Student: What chemical problem does this site on the Sphingomonas DUF6894 domain-containing protein pose?

Tutor: Its helical surface mixes acidic and basic side chains with nonpolar patches, beside a stretch of strand. A binder must pair with both kinds of charge while covering the carbon between them. All the complexes here are modeled, so the outcomes are predictions too, not measurements.

Student: The target sequence is: MQRYRFQFGDVGGFAGETLESDHSSGEDAMCDAARTAAEMLKEQAQAGPGLNGFTITIVGPDGQAVGGIEVLIRGPSDRL

The starting antibody Fv is: VH: EVKLVESGGDLVKPGGSLKLSCAASGFDFSKYLMSWVRQTPDKRLEWVATINYDGSEKYYPDSVKGRFTISRDNAKNTLYLQIDSLKSEDTAIYFCARPQGLRAFAYWGQGTSVTVSS VL: DIVMTQSPATLSVTPGDRVSLSCRASQTIYARLHWYQQKSHESPRLLIKFATQLESGIPSRFSGSGSGSDFTLSINSVEPEDVGVYYCQNYDDDIVTFGGGTKLEIK

This is the structural model for those sequences.
Amino acid sequence: MQRYRFQFGDVGGFAGETLESDHSSGEDAMCDAARTAAEMLKEQAQAGPGLNGFTITIVGPDGQAVGGIEVLIRGPSDRL
Amino acid sequence: EVKLVESGGDLVKPGGSLKLSCAASGFDFSKYLMSWVRQTPDKRLEWVATINYDGSEKYYPDSVKGRFTISRDNAKNTLYLQIDSLKSEDTAIYFCARPQGLRAFAYWGQGTSVTVSS
Amino acid sequence: DIVMTQSPATLSVTPGDRVSLSCRASQTIYARLHWYQQKSHESPRLLIKFATQLESGIPSRFSGSGSGSDFTLSINSVEPEDVGVYYCQNYDDDIVTFGGGTKLEIK
């Protein structure tokens, strides 16, 4: 288990904040970030219209970027 | 300046029914999930219901399913909890709460007291 | 279902002590845990989100740590106003679960 950091961008209540979580690998950290992103997006939809995209950047124990999750919302003019 | 004010708590007999209300102000009520959380006499907290912004989805723990109904009236900025078939274990202070950030409850009302006694 | 276990049930301390309150999940919840304080005759107050993120307006003497299944709320110098009950909380898939609480008292 090693310490990873999740850096949030453009999310309500989390803008500019960093969370720490222990994971056995970068792949495990990515899975947790993906689940976290899915739950955040679900909660936005449960709160109503006006969905906002956001990012989660995953930083490994050595300070290097491991990967990330980007949630992109295209507006109604894009005919999603 | 988010404000939540619960009402409707009472002393009731087992098997009875009660409807709680929560008046919301200081935010656009129609754009938020809302929840009820109760505190039993032993000071334990228990989540009992959540409703999405338009009332189309409702969520309950198994312990209250079938007896509790959460609802909302967005025109009146009011959240409701209907409690049927009241049991002694329903004795609690009932809080209205606004969840945000994966159900972090940053805003709570003062609570309304429900006592179920023979 | 995820069970949140808090210990000790009661903690009696002297002002100025550094204290630690424990919360354990029955399975990994990574960092998806929130902490609350409830003072006598008050509603719960959100202290910490996601195990470590201090809520705006909460004194810096409070901090959170841990990940996976073991979490700690720390107060680095307890003040008399910190008397109350502290709860941890998990959220997973529309289900909210609270721990049983730790009562903090001043000797």

How are residues named?

Tutor: Numbering runs sequentially along each chain. Antibody residues are marked heavy-chain or light-chain, and unmarked ones are the target's. Each round mutates the incumbent, the best design so far.

Student: We begin with light-chain Y30K, T52D and D93K. The tyrosine rests against H23 and D32 and hydrogen-bonds to D28, the threonine grazes E20, and the aspartate pairs with K42 near E39. Any binding benefit?

Tutor: None. The set is a large predicted liability, with no reliable pose. Lost ring packing or a lysine facing K42 could be responsible.

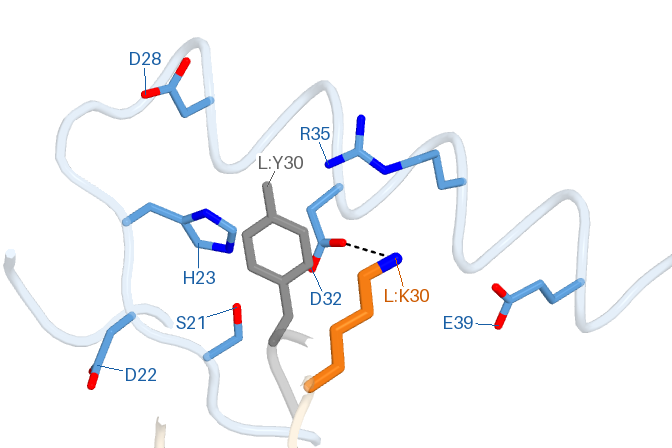
Light-chain Y30K near target H23, D28 and D32, with the old side chain gray, the new one orange and target residues blue. These views use one predicted model apiece and draw its polar contacts as dashes; the description keeps to bonds found in a majority of the models.

Student: Heavy-chain L102, in CDR-H3, lies against E39 and M40, its backbone bonded to E43. Is heavy-chain L102G a poorer binder than the incumbent?

Tutor: Yes, far poorer by prediction, and its placement is uncertain. Glycine probably leaves M40 uncovered and loosens the loop.

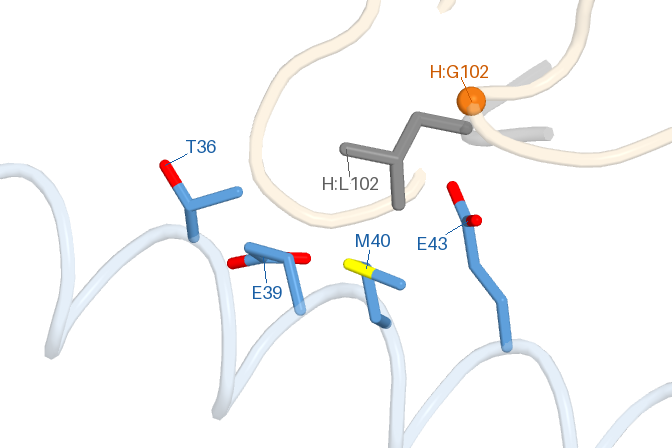
Heavy-chain L102G near target E39, M40 and E43.

Student: Consider light-chain Y30T, replacing the CDR-L1 ring that reaches H23, D28 and D32. Does it raise, lower or preserve binding?

Tutor: It lowers predicted binding. Threonine touches only D32, and light-chain R32 loses its salt bridge to that residue. The short side chain apparently cannot span this patch.

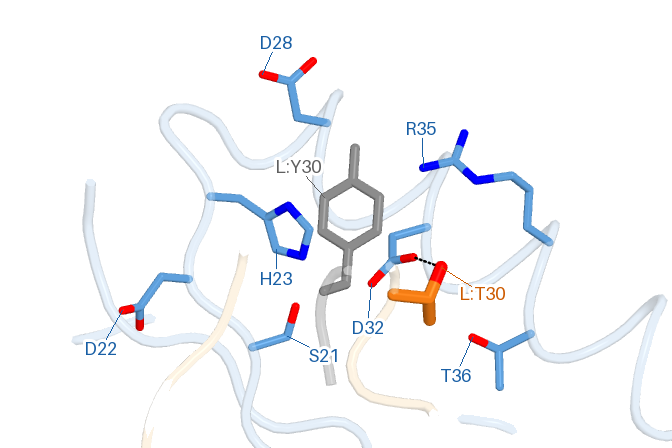
Light-chain Y30T near target H23, D28 and D32.

Student: Next come heavy-chain R103E and light-chain Y30L and F50W. The arginine binds E43 and Q46, the tyrosine covers H23 and D32, and the phenylalanine meets F14 and L19. Do they weaken or strengthen the association?

Tutor: They greatly weaken it in the model, leaving no dependable pose. Glutamate facing E43 should be repelled, though the other mutations may contribute.

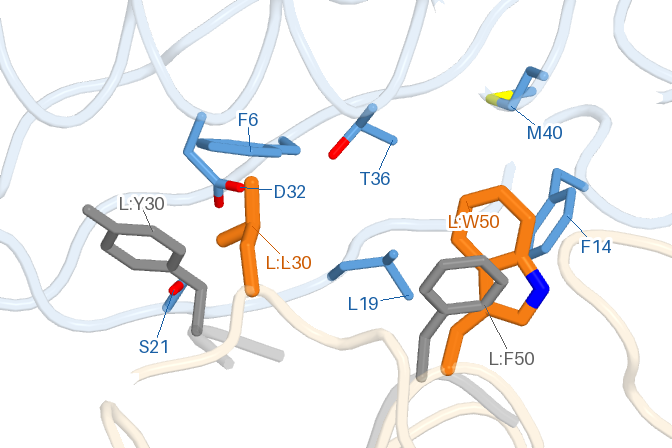
Light-chain Y30L and F50W, overlaid on the earlier pose, near target F14, L19 and D32.

Student: Light-chain D93, in CDR-L3, forms a salt bridge with K42 but sits near the like-charged E39. Any benefit from light-chain D93W?

Tutor: Yes, a predicted benefit, and this becomes the incumbent. Tryptophan spreads over R35, A38, E39 and K42. Light-chain R32 gains a salt bridge to E39 and a hydrogen bond to T36, while light-chain Y91 loses its bond to E39. Long charged side chains have nonpolar stems, so covering them and removing a repulsion plausibly outweighs the lost ion pair.

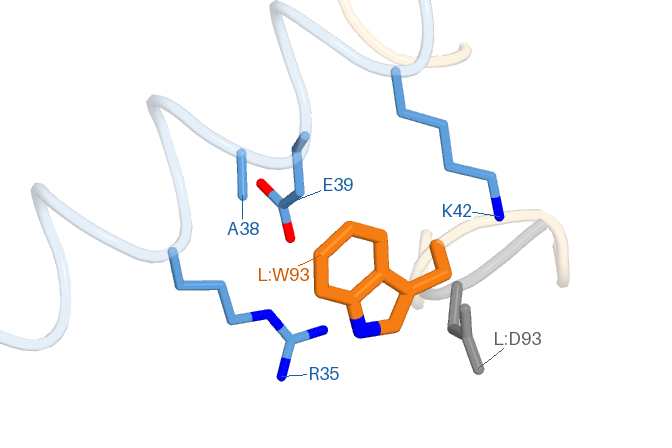
Light-chain D93W near target R35, A38, E39 and K42.

Student: Heavy-chain L102 now nestles against E39, M40 and E43. Is heavy-chain L102Y a poorer binder?

Tutor: Yes, it is predicted to be much poorer. Tyrosine keeps the backbone bond to E43 but packs only against M40, and heavy-chain G101 loses its own bond to E43. The ring seems to fit this spot badly.

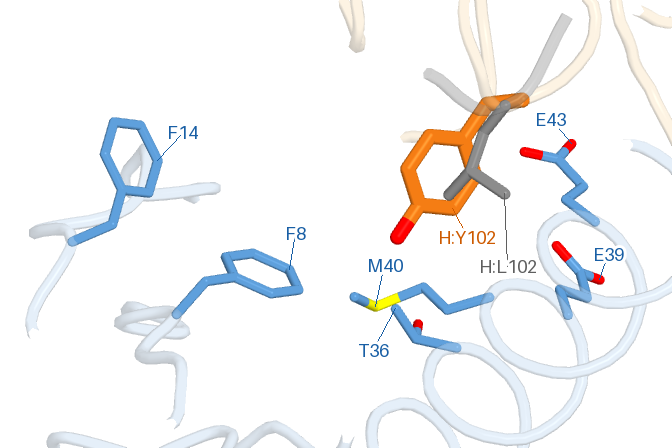
Heavy-chain L102Y near target E39, M40 and E43.

Student: Consider heavy-chain L102K with light-chain F50R and W93F. The old residues cover M40, L19 and the patch around A38, respectively. Does binding rise, fall or hold?

Tutor: Predicted binding falls sharply, and no trustworthy pose emerges. Putting charges on two nonpolar contacts may be costly, but shrinking the tryptophan could matter too.

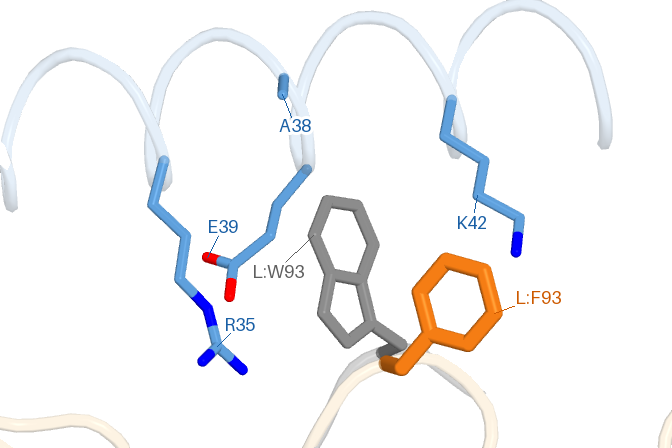
Light-chain W93F, overlaid on the earlier pose, near target R35, A38, E39 and K42.

Student: Take heavy-chain L33A and G101M with light-chain Q53M. The leucine touches Q46, the glycine's backbone bonds to E43, and the glutamine bonds to the backbone of T18. Weaker or stronger association?

Tutor: Much weaker, as modeled, without a settled pose. Alanine offers less packing and methionine cannot replace glutamine's hydrogen bond, but the cause is unresolved.

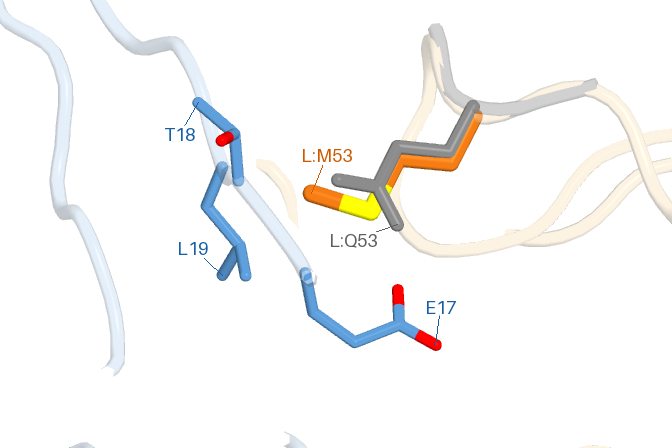
Light-chain Q53M, overlaid on the earlier pose, near target E17, T18 and L19.

Student: Any benefit from light-chain Y30G, removing the side chain that meets H23, D28 and D32?

Tutor: None. It is a large predicted liability. Glycine makes no lasting contact, and light-chain R32 lets go of T36 and E39. As with threonine, losing the ring disturbs that arginine, suggesting the ring helps position the loop.

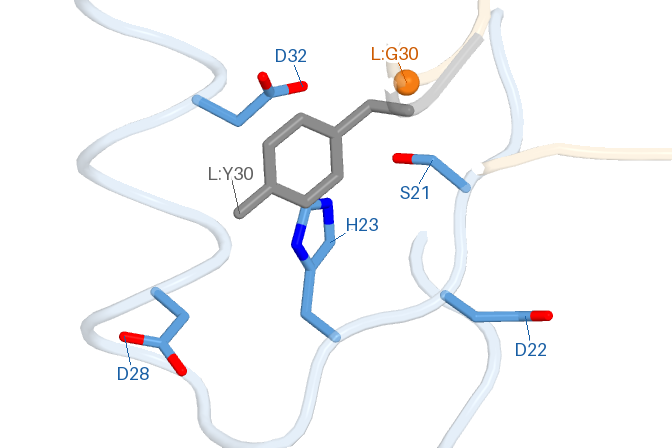
Light-chain Y30G near target H23, D28 and D32.

Student: Now heavy-chain Y53K and Y59I with light-chain A31V. The first tyrosine lies along Q46 through P49, the second hydrogen-bonds to Q46, and the alanine brushes E20 and S21. Is this a poorer binder?

Tutor: No, a roughly equivalent one by prediction, so the incumbent stays. Lysine keeps the backbone bond to Q46 and adds a hydrogen bond to G48's backbone. Isoleucine hardly reaches Q46, but heavy-chain E57 now bonds to it, and valine meets S21. Gains and losses may cancel.

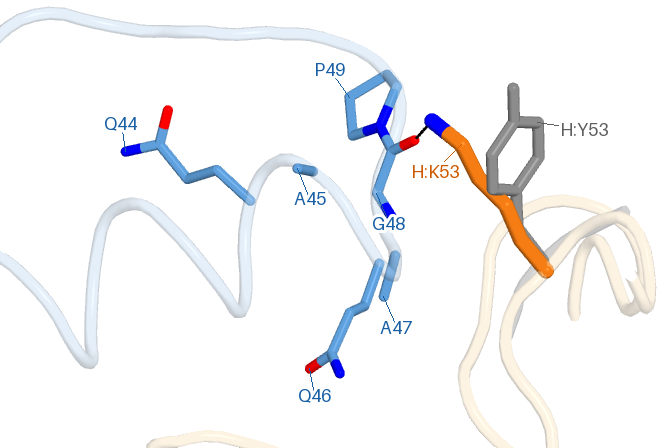
Heavy-chain Y53K near target Q46, A47, G48 and P49.

Student: Consider heavy-chain N52L and G101Y with light-chain W93R. The asparagine touches Q46, the glycine bonds to E43, and the tryptophan covers R35 through K42. What happens to binding?

Tutor: It drops steeply in the prediction. Leucine still meets Q46, and tyrosine finds V11, F14, M40, E43 and Q44. However, arginine only grazes E39, heavy-chain L102 leaves M40 and E43, and heavy-chain Y59 releases Q46. The new contacts apparently cannot repay those displaced.

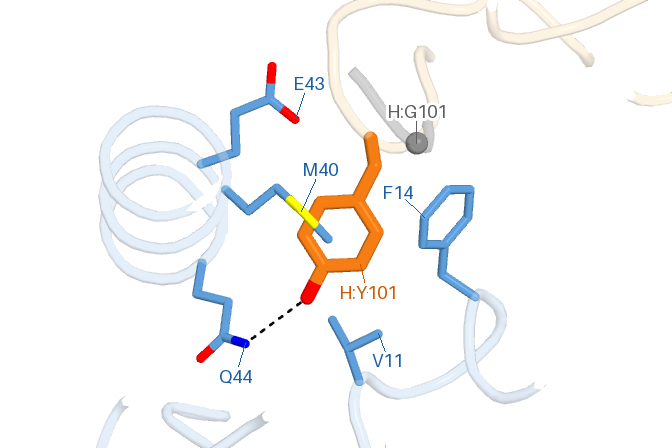
Heavy-chain G101Y near target V11, F14, M40, E43 and Q44.

Student: Next are heavy-chain Y59E and light-chain Y30W and Y91M. These tyrosines respectively bond to Q46, bridge H23, D28 and D32, and skim E39. Do the mutations weaken or strengthen the association?

Tutor: They are predicted to weaken it greatly. Glutamate keeps the Q46 bond, tryptophan keeps H23 and D32 but not D28, and methionine makes little contact. Light-chain W93 loses K42, light-chain D94 loses Q46, and heavy-chain L102 loses its packing against E43. That hints at a shifted fit, with no single culprit identifiable.

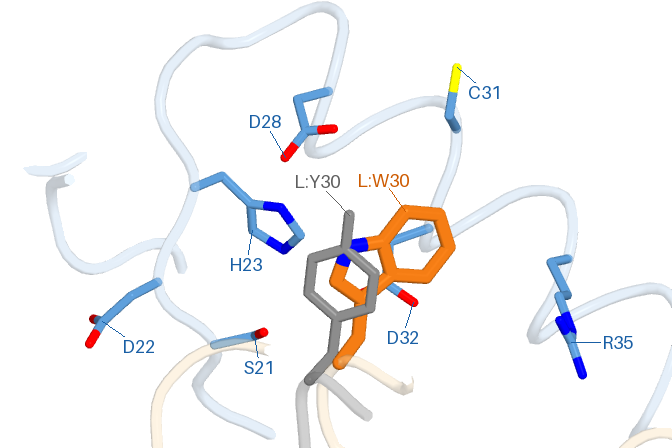
Light-chain Y30W near target H23, D28 and D32.

Student: Heavy-chain N52, in CDR-H2, sits against Q46. Any benefit from heavy-chain N52Y?

Tutor: None, and the predicted cost is large. Tyrosine gains a hydrogen bond to Q46 while heavy-chain Y59 loses one, as it did in the leucine variant. Crowding is possible, but that exchange hardly explains so large a drop.

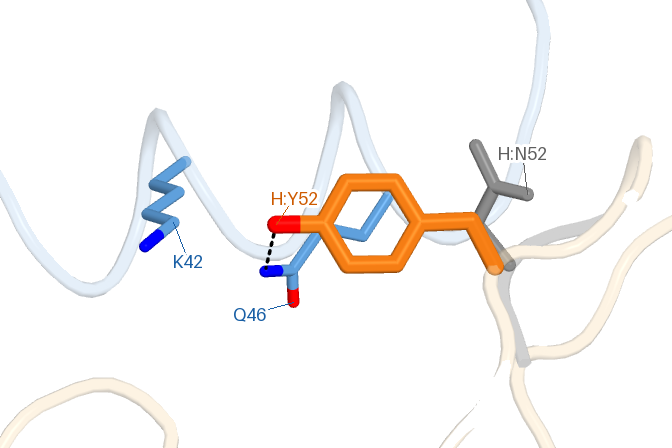
Heavy-chain N52Y near target K42 and Q46.

Student: What about heavy-chain L33G and Y53N with light-chain Q53M? The leucine meets Q46, the tyrosine Q46 through P49, and the glutamine T18. A poorer binder?

Tutor: Yes, far poorer in the model, with no convincing pose. Stripping packing from around Q46 may hurt, although light-chain Q53M could also contribute.

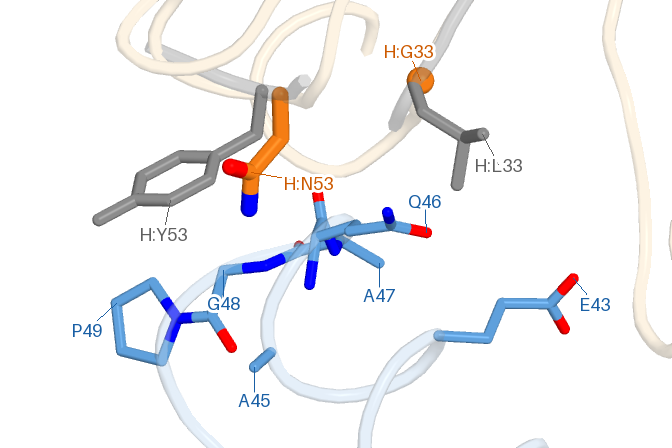
Heavy-chain Y53N and L33G, overlaid on the earlier pose, near target Q46, A47 and P49.

Student: Consider light-chain F50H, where the CDR-L2 phenylalanine leans on L19. Does it raise, lower or preserve binding?

Tutor: It roughly preserves predicted binding and is not carried forward. Histidine contacts both L19 and F14, so a more polar ring seems adequate.

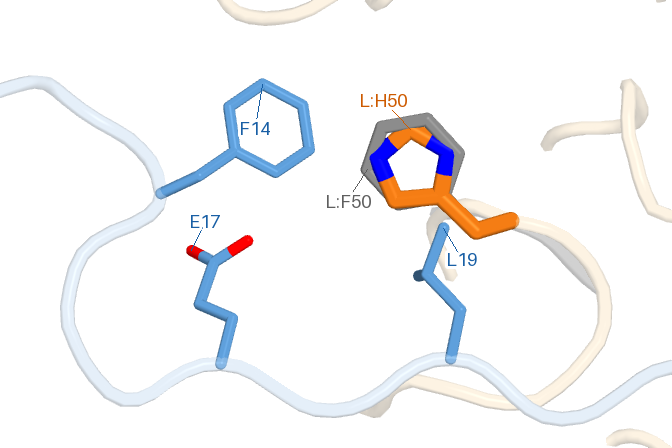
Light-chain F50H near target F14 and L19.

Student: Take heavy-chain K31N and G101R with light-chain Y30H. The lysine brushes A47, the glycine bonds to E43, and the tyrosine meets H23, D28 and D32. Weaker or stronger association?

Tutor: Stronger, as predicted, making this the new incumbent. Arginine forms a salt bridge with E17 in place of the E43 bond. Histidine keeps H23 and D32 without the D28 bond, and asparagine only skims A47 and P49. Heavy-chain Y32 gains a backbone bond to A47, while heavy-chain L102 loses packing against E43. The new ion pair plausibly helps, but no mutation can be credited alone.

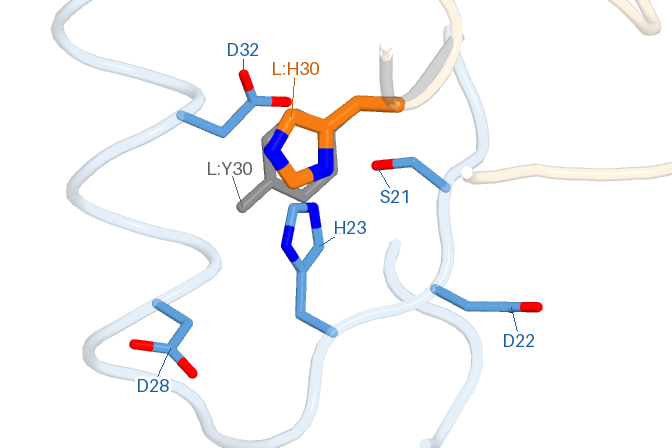
Light-chain Y30H near target H23, D28 and D32.

Student: Heavy-chain R103 bonds to E43 through both backbone and salt bridge, and also to Q46. Any benefit from heavy-chain R103V?

Tutor: None. It is a severe predicted liability. Only the backbone bond survives, suggesting that arginine's charge and reach matter, consistent with the earlier glutamate variant.

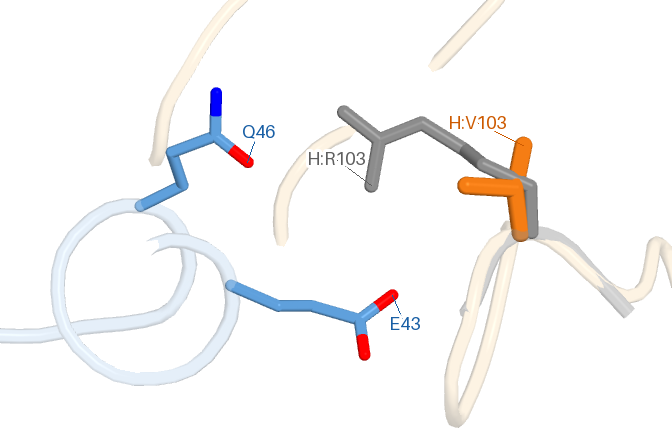
Heavy-chain R103V near target E43 and Q46.

Student: Heavy-chain Y32, in CDR-H1, bonds to A47 backbone to backbone. Is heavy-chain Y32H a poorer binder?

Tutor: No, it is predicted to be about equivalent, and the incumbent stays. The bond persists, presumably because it needs no side-chain atoms.

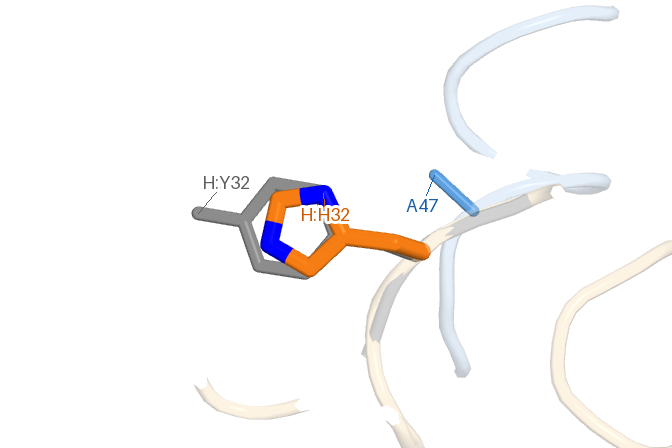
Heavy-chain Y32H near target A47.

Student: Which design is best overall?

Tutor: The one carrying heavy-chain K31N and G101R with light-chain Y30H and D93W. It is predicted to bind far better than the start, with a confidently modeled interface.

Its sequence is: VH: EVKLVESGGDLVKPGGSLKLSCAASGFDFSNYLMSWVRQTPDKRLEWVATINYDGSEKYYPDSVKGRFTISRDNAKNTLYLQIDSLKSEDTAIYFCARPQRLRAFAYWGQGTSVTVSS VL: DIVMTQSPATLSVTPGDRVSLSCRASQTIHARLHWYQQKSHESPRLLIKFATQLESGIPSRFSGSGSGSDFTLSINSVEPEDVGVYYCQNYDWDIVTFGGGTKLEIK

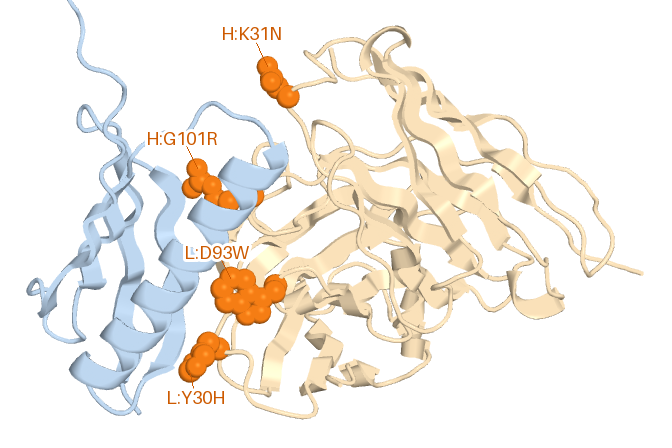
The final complex, with the target pale blue, the binder pale orange and side chains changed from the start as orange spheres.

Student: So what does this target want from a binder?

Tutor: The predictions favor leucine at heavy-chain 102 against M40, arginine at heavy-chain 103 for E43 and Q46, and tryptophan at light-chain 93 across R35, A38, E39 and K42. They favor tyrosine or histidine at light-chain 30 over H23 and D32, and accept phenylalanine or histidine at light-chain 50 beside L19.

Complementary charges surround that packing. Light-chain R32 pairs with D32 and E39, light-chain D92 with R35, light-chain D94 with K42, and heavy-chain R101 with E17, though none of these is tested alone.

The predictions argue against shrinking light-chain 30, putting glycine or tyrosine at heavy-chain 102, giving up the arginine at heavy-chain 103, and adding bulk at heavy-chain 52 beside Q46.